# Mutating a nanobody against a Chromatiaceae HPt domain

A tryptophan, the only one in the target sequence, marks the largely helical site where this nanobody is modelled to sit. The target is an HPt domain-containing protein from Chromatiaceae. Every structure and binding effect here is computed, and none is measured.

Target sequence: MTTADIKAIHDPDLALARAGGRADVRDGTLIGLLDLLDDPTRGGLLLDVDRYSRETAVCREAAHRAVGVARQAATPQLEALLVALEEALAAGDLAAAARWGQRLPAAVEAVCTVLGGNGSSGQMSD

Starting nanobody: EVQLVESGGRLVRTGGSLRLSCAASGFTLSIYTVGWFRQAPGKEREVVAAINTVIGYTWHADFVKGRFTISRDNAKNTVYLQMNSLKPEDTAVYYCAASDNPGETYSPSDYDYWGQGTQVTVSS

In silico complex, binder last:
Amino acid sequence: MTTADIKAIHDPDLALARAGGRADVRDGTLIGLLDLLDDPTRGGLLLDVDRYSRETAVCREAAHRAVGVARQAATPQLEALLVALEEALAAGDLAAAARWGQRLPAAVEAVCTVLGGNGSSGQMSD
Amino acid sequence: EVQLVESGGRLVRTGGSLRLSCAASGFTLSIYTVGWFRQAPGKEREVVAAINTVIGYTWHADFVKGRFTISRDNAKNTVYLQMNSLKPEDTAVYYCAASDNPGETYSPSDYDYWGQGTQVTVSS
């Protein structure tokens, strides 16, 4: 994994700047992002692509919220996927939504791997 | 389909500046990532800089940081590489590449669309 790949997953300098120079806020925001995406009642439903057609509006709202947190946490890869997902859900383009959503588990795992040094997908939740 | 055309490569002196352009056409959806790569003779293709066009996030390789800047002009569907303080080591064919995956990394294998390249030669 290159230096470019790591910063695309999580950019710690950008995250610190967005946290107003406060490392506790930076770290808390990233933990909060992972907790959000681990909770199926909040952002975690987005990892279940089958729900997109059944619960489109709920999924769109969850994607919208997750975009904001991913941006604040400086996770560009994850943020870009979530923006594309939210736009597809808003447009009713369920095929595009599924395509982007299928990539979310790997993007979340990449964040966990970069931060944890141990690649368990359950580091924050399991 | 998707076409990428680089332009702006030429011979320049050490310390000079050059701006490369990458014009994109044939997209039915927004391209999500555009990268500049370079390949010197006998070397592997390497990433120089990239921009995520969905969120505007930019990245520059350490060996060009402070000297090169990637940018885009949404109105012209064009991505630029401004190259300052050029060195002979920057001599290479420069390629732009694009991915339709908003979450992809900057490895060459993650890019599906490639331009034909533009030659940059930096002389003493």

Each step mutates the baseline, the best nanobody so far. CDR1, CDR2 and CDR3 are its binding loops.

## Step 1

Q: What happens with leucine in place of Val54 and proline in place of Asn101? In CDR2, Val54 rests on target Val83; in CDR3, Asn101 hydrogen-bonds to target Arg103.

A: The variant scores far below the baseline and cannot be placed reliably. Proline lacks asparagine's amide and restricts the loop, a plausible cause, though leucine may contribute.

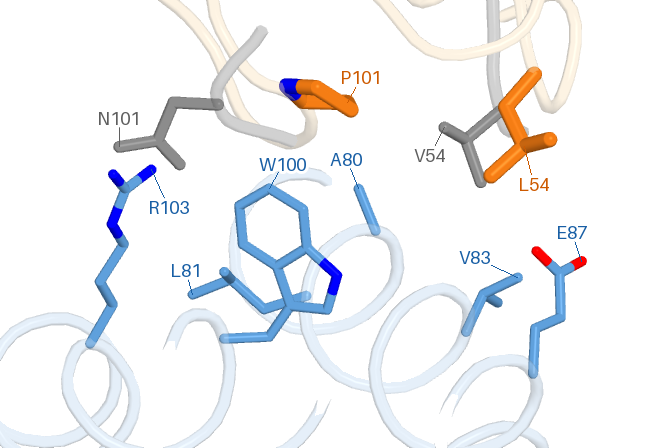
Leu54 and Pro101 are laid onto the earlier pose near target Val83 and Arg103, with old side chains gray, new ones orange and target residues blue. Here and below, any dashes link polar atoms that lie close in one sampled model; the discussion ignores those that don't recur across predictions.

## Step 2

Q: How about valine in place of Asn52 (CDR2) and lysine in place of Thr105 (CDR3)? The originals only graze target Ala80 and Gln77, respectively.

A: This pair is expected to hurt, and its position on the target is uncertain. Such faint original contacts do not explain the drop.

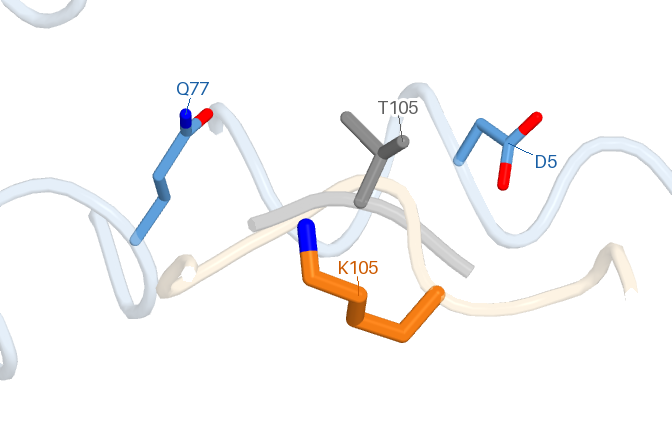
Lysine replaces Thr105 near target Asp5 and Gln77.

## Step 3

Q: In CDR2, Tyr57 hydrogen-bonds to target Asp11 and the Lys7 backbone, and lies against Leu14 and Pro76. What follows from methionine in its place, with valine in place of Asn101, the partner of target Arg103?

A: Predicted affinity is lower, with no dependable pose. Neither side chain can reproduce the original hydrogen bonds, which may be why.

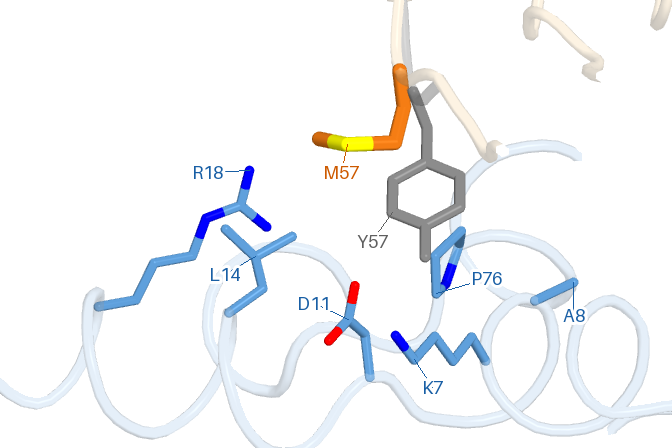
Methionine in place of Tyr57 is overlaid on the earlier pose beside target Lys7, Asp11 and Pro76.

## Step 4

Q: What about tryptophan in place of Asn52, phenylalanine in place of Tyr57, serine in place of Asn101 and arginine in place of Gly103? Asn52 brushes target Ala80, while Tyr57, Asn101 and the Gly103 backbone hydrogen-bond to target Asp11, Arg103 and Gln77, respectively.

A: Together they are predicted to diminish binding sharply. No trustworthy pose emerges, so added bulk, the missing hydroxyl and positive charge near target Arg103 are only possible causes.

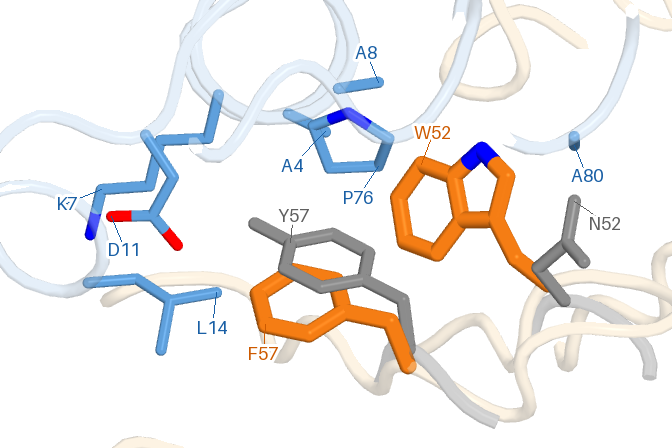
The new Phe57 and Trp52 are overlaid on the earlier pose with target Asp11, Pro76 and Ala80.

## Step 5

Q: How does CDR3 fare with aspartate in place of Asn101 and valine in place of Gly103? Asn101 hydrogen-bonds to target Arg103, and the glycine backbone to target Gln77.

A: The variant scores above the start and becomes the baseline. Asp101 forms a salt bridge with target Arg103, and Val103 trades the backbone bond for packing against target Gln77. Nanobody Tyr106 loses target Ala8. Pairing opposite charges probably helps, although the two mutations are not separated.

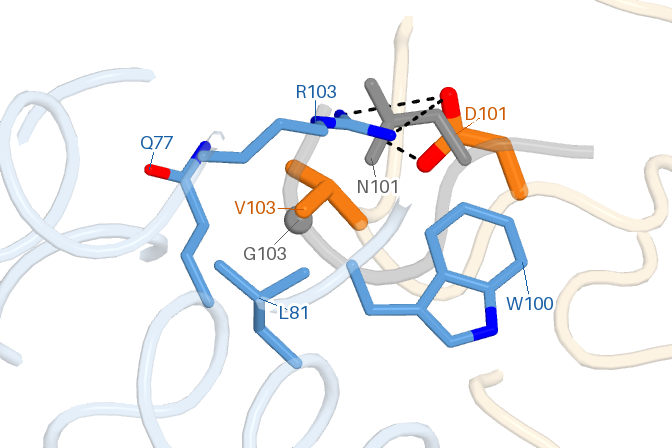
The new Asp101 and Val103 appear with target Gln77, Leu81 and Arg103.

## Step 6

Q: What comes of valine in place of Thr33 and asparagine in place of Asp101? Thr33, in CDR1, has no lasting target contact; Asp101 makes the salt bridge.

A: The change is predicted to destabilize the complex. Asn101 keeps a hydrogen bond to target Arg103, and nanobody Tyr106 regains target Ala8. Losing the charge pair is the likelier cause, though Val33, also without steady contact, could act indirectly.

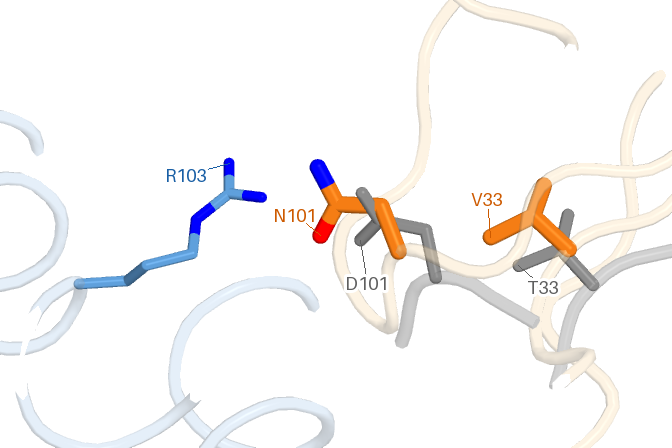
The mutations to Asn101 and Val33 are shown with target Arg103.

## Step 7

Q: Nanobody Tyr32, in CDR1, now touches target Ala84 and hydrogen-bonds to Glu87. What is the effect of phenylalanine in its place, plus isoleucine in place of the salt-bridging Asp101?

A: Predicted affinity is lower. The pose shifts, with Phe32 against target Ala84 and Trp100, and Ile101 against target Arg103. Nanobody Pro102 loses target Ala84 and Trp100, and Val103 loses target Gln77, though Tyr106 regains target Ala8. Nonpolar contact seems a poor substitute for the two polar links.

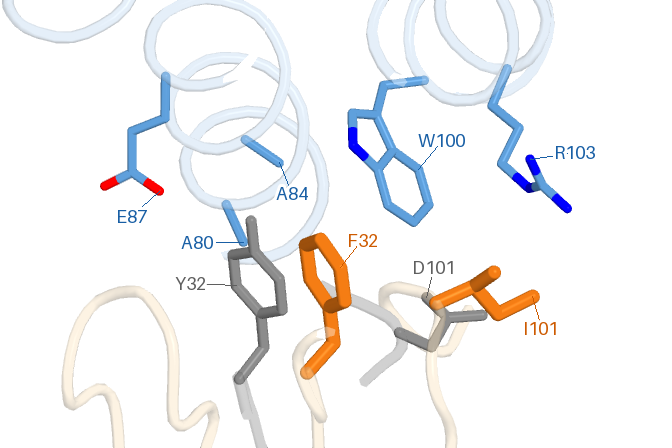
The new Phe32 and Ile101 appear with target Ala84, Glu87, Trp100 and Arg103.

## Step 8

Q: And lysine in place of Tyr32, with asparagine in place of Ile55? The tyrosine meets target Ala84 and Glu87; Ile55, in CDR2, sits against target Pro76, Glu79 and Ala80.

A: Predicted affinity is essentially unchanged, and the baseline stays. Lys32 only skims the tyrosine's partners, while Asn55 hydrogen-bonds to the target's Pro76 backbone and touches Glu79. Nanobody Tyr57 loses target Leu14, and Tyr106 loses target Ala4. The new bond may offset these losses.

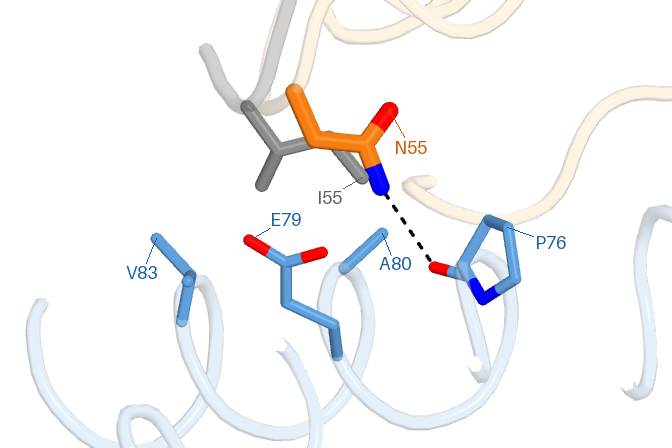
Asparagine replaces Ile55 beside target Pro76, Glu79 and Ala80.

## Step 9

Q: What results from proline in place of Tyr32, tryptophan in place of Tyr57, alanine in place of Val103 and aspartate in place of Glu104? Tyr32 contacts target Ala84 and Glu87, and Tyr57 target Asp11, Leu14 and Pro76. Val103 leans on target Gln77, which Glu104 hardly reaches.

A: The set is predicted to boost binding, and all four carry forward. Trp57 keeps a hydrogen bond to target Asp11 while covering Lys7, Ala8 and Pro76. Ala103 bonds through its backbone to target Gln77 and touches Leu81. Pro32 makes no steady contact, and Asp104 grazes target Arg103.

Elsewhere, nanobody Trp59 gains target Thr3 and Lys7, and Tyr106 a backbone bond to target Asp5, while Pro102 leaves target Ala80, Leu81 and Ala84. The broad indole and smaller alanine may seat the loops better, but neither is tested alone.

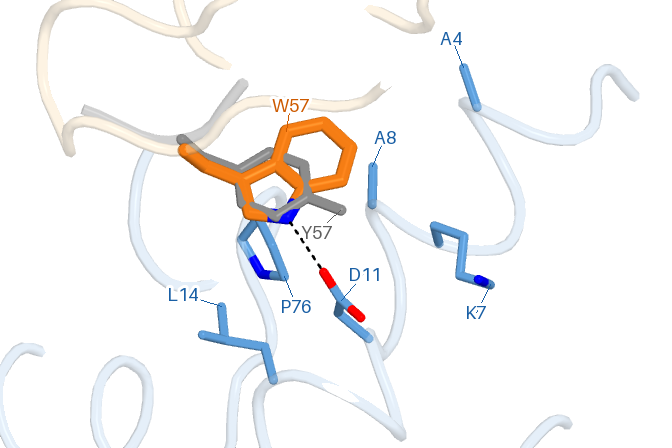
Tryptophan replaces Tyr57 among target Lys7, Ala8, Asp11 and Pro76.

## Step 10

Q: What about tyrosine in place of Trp57, leucine in place of Asp104, threonine in place of Tyr106 and arginine in place of Ser107? The first two make the contacts just described. In CDR3, Tyr106 covers target Ala4 and Ala8, and both its backbone and Ser107 hydrogen-bond to target Asp5.

A: This is expected to hurt badly. Tyr57 resumes its earlier contacts, Thr106 touches only target Ala4, and Arg107 finds no stable partner. The backbone bond to target Gln77 passes from Ala103 to Leu104, and nanobody Trp59 loses target Thr3 and Lys7. A looser hold on the target's first helix is the likely cost.

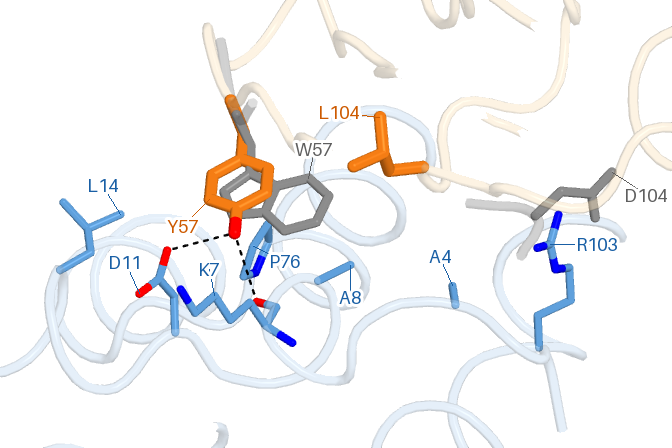
The mutations to Tyr57 and Leu104 appear with target Lys7, Asp11, Pro76 and Arg103.

## Step 11

Q: How do glycine in place of Asp104 and glutamine in place of Ser107 fare? Asp104 just reaches target Arg103, and Ser107 hydrogen-bonds to target Asp5.

A: Predicted affinity is higher, making this the baseline. Gln107 keeps the bond to target Asp5, and Gly104 brushes target Gln77 and Arg103. The contacts change too little to explain the gain; glycine may let the loop relax.

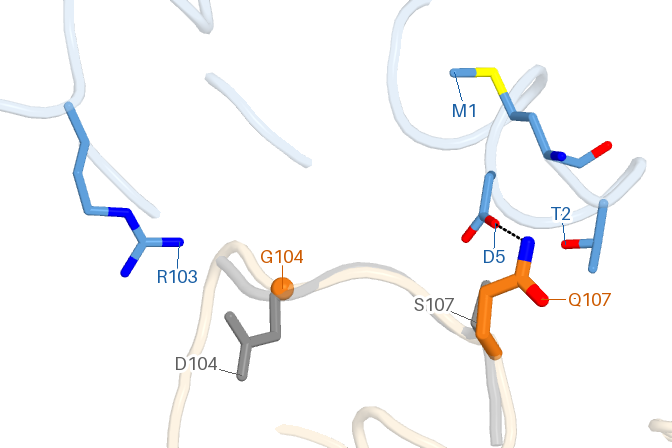
The new Gln107 and Gly104 are shown with target Asp5 and Arg103.

## Step 12

Q: What happens with tyrosine in place of both Pro32 and Trp57? Pro32 has no steady partner, while Trp57 contacts target Lys7, Ala8, Asp11 and Pro76.

A: The variant scores far below the baseline. Tyr32 touches target Ala84, and Tyr57 hydrogen-bonds to target Asp11 and the Lys7 backbone. Nanobody Pro102 recovers target Ala80, Leu81 and Ala84, but Trp59 loses target Thr3 and Lys7, and Ala103 loses target Leu81. The packing that accompanies Trp57 may outweigh an extra hydrogen bond.

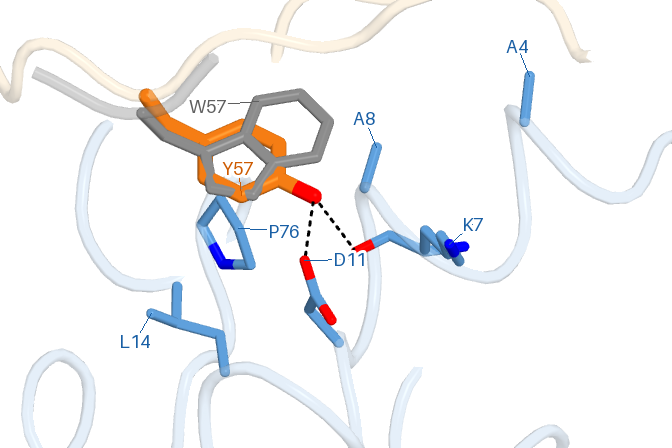
Tyrosine replaces Trp57 near target Lys7, Asp11, Leu14 and Pro76.

## Step 13

Q: What if tyrosine in place of the unengaged Pro32 comes with valine in place of Ala103? The alanine touches target Leu81, and its backbone bonds to target Gln77 and Arg103.

A: These mutations are predicted to diminish binding. Tyr32 meets target Ala84, and nanobody Thr105 meets target Asp5. Val103 presses on all three of alanine's partners but loses the bond to target Arg103. Its branched side chain may crowd this version of the loop, or Tyr32 may be responsible.

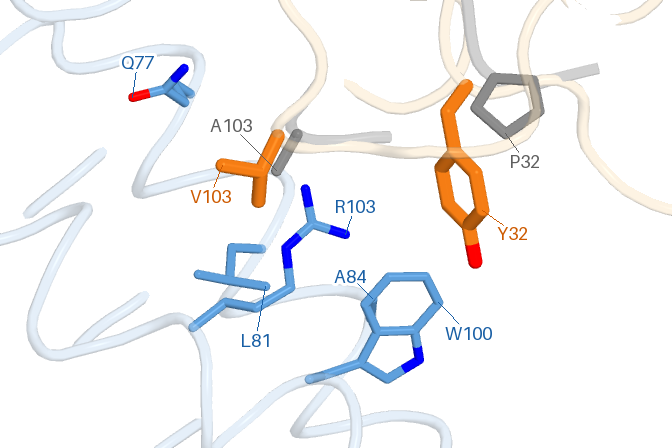
The new Val103 and Tyr32 appear with target Gln77, Leu81, Ala84 and Arg103.

## Step 14

Q: What follows from valine in place of Ile55 and lysine in place of Thr105? Ile55 lies on target Pro76, Glu79 and Ala80, while Thr105 scarcely meets target Asp5.

A: The pair is predicted to stabilize the complex and is kept. Val55 retains all three partners, and Lys105 rests against target Asp5. Nanobody Val54 gains target Ala80, while Asp110 comes close to the like-charged target Asp5. Valine may allow a closer fit, and lysine suits an acidic neighbour. Since step 2 also includes Lys105, that loss may reflect Val52 or the different background.

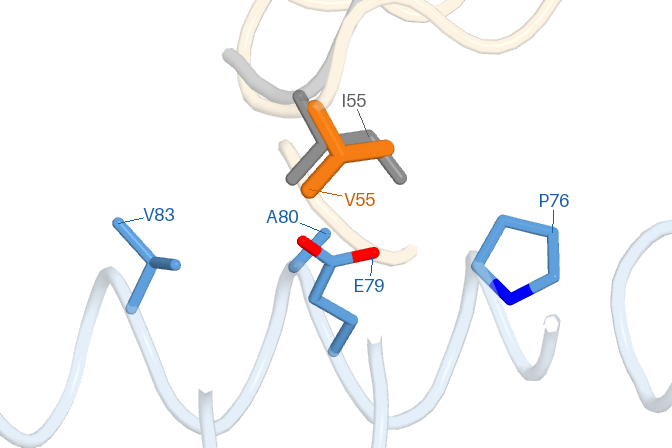
Valine replaces Ile55 beside target Pro76, Glu79 and Ala80.

## Step 15

Q: How about isoleucine in place of Val54, leucine in place of Val55, serine in place of Asp101 and asparagine in place of Gly104? The valines cover target Pro76, Glu79, Ala80 and Val83. Asp101 pairs with target Arg103, and Gly104 skims that arginine and target Gln77.

A: Predicted affinity is much lower, and the pose is unresolved. Serine cannot form the salt bridge, and larger CDR2 side chains may add crowding.

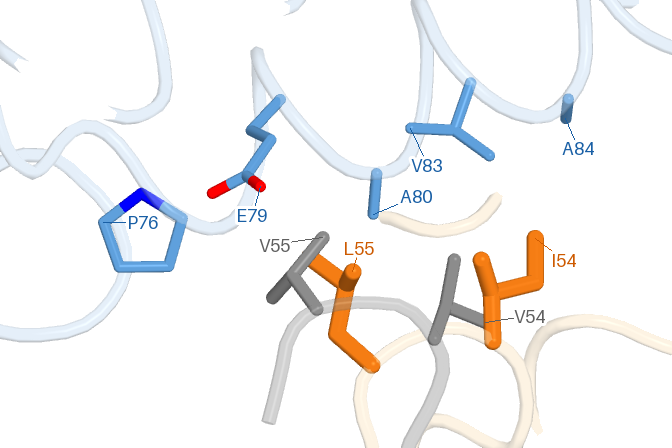
The new Ile54 and Leu55 appear with target Pro76, Ala80 and Val83.

## Step 16

Q: What comes of serine in place of Trp57 and tryptophan in place of Asp101? Trp57 spans target Lys7, Ala8 and Pro76 and bonds to Asp11; Asp101 pairs with target Arg103.

A: The mutations are expected to hurt greatly, and no reliable placement results. Removing both a broad packing surface and the salt bridge probably undermines two loops at once.

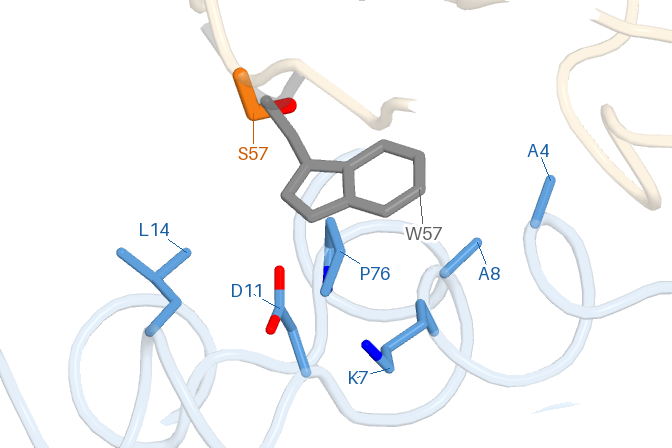
Serine in place of Trp57 is overlaid on the earlier pose near target Lys7, Asp11 and Pro76.

## What the target wants

The best design comes from step 14. It scores far above the start, with a confidently predicted interface.

Final nanobody: EVQLVESGGRLVRTGGSLRLSCAASGFTLSIPTVGWFRQAPGKEREVVAAINTVVGWTWHADFVKGRFTISRDNAKNTVYLQMNSLKPEDTAVYYCAASDDPAGKYQPSDYDYWGQGTQVTVSS

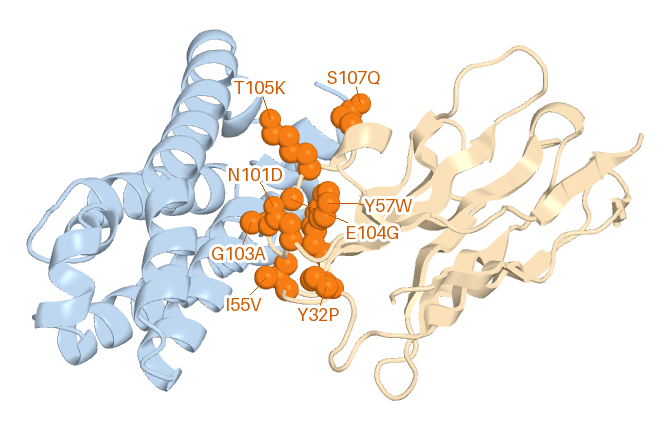
The final complex shows the target in pale blue, the nanobody in pale orange and side chains that differ from the start as orange spheres.

In CDR2, the predictions favor tryptophan at 57, which combines broad packing with a hydrogen bond to target Asp11, and Trp59 beside it on the target's first helix. Compact valines at 54 and 55 suit the patch around target Ala80.

In CDR3, they favor aspartate at 101 opposite target Arg103, with Pro102 against target Trp100. Small residues follow: alanine at 103, whose backbone bonds to target Gln77 and Arg103, and glycine at 104. Positive Lys105, aromatic Tyr106 and polar Gln107 gather around target Asp5.

Because the mutations come in groups, each preference is an inference. The predictions argue against combinations that neutralize nanobody position 101, shrink Trp57, restore tyrosine at 32 once proline is there, enlarge Val54, or strip away the contacts of positions 106 and 107 with the target's first helix.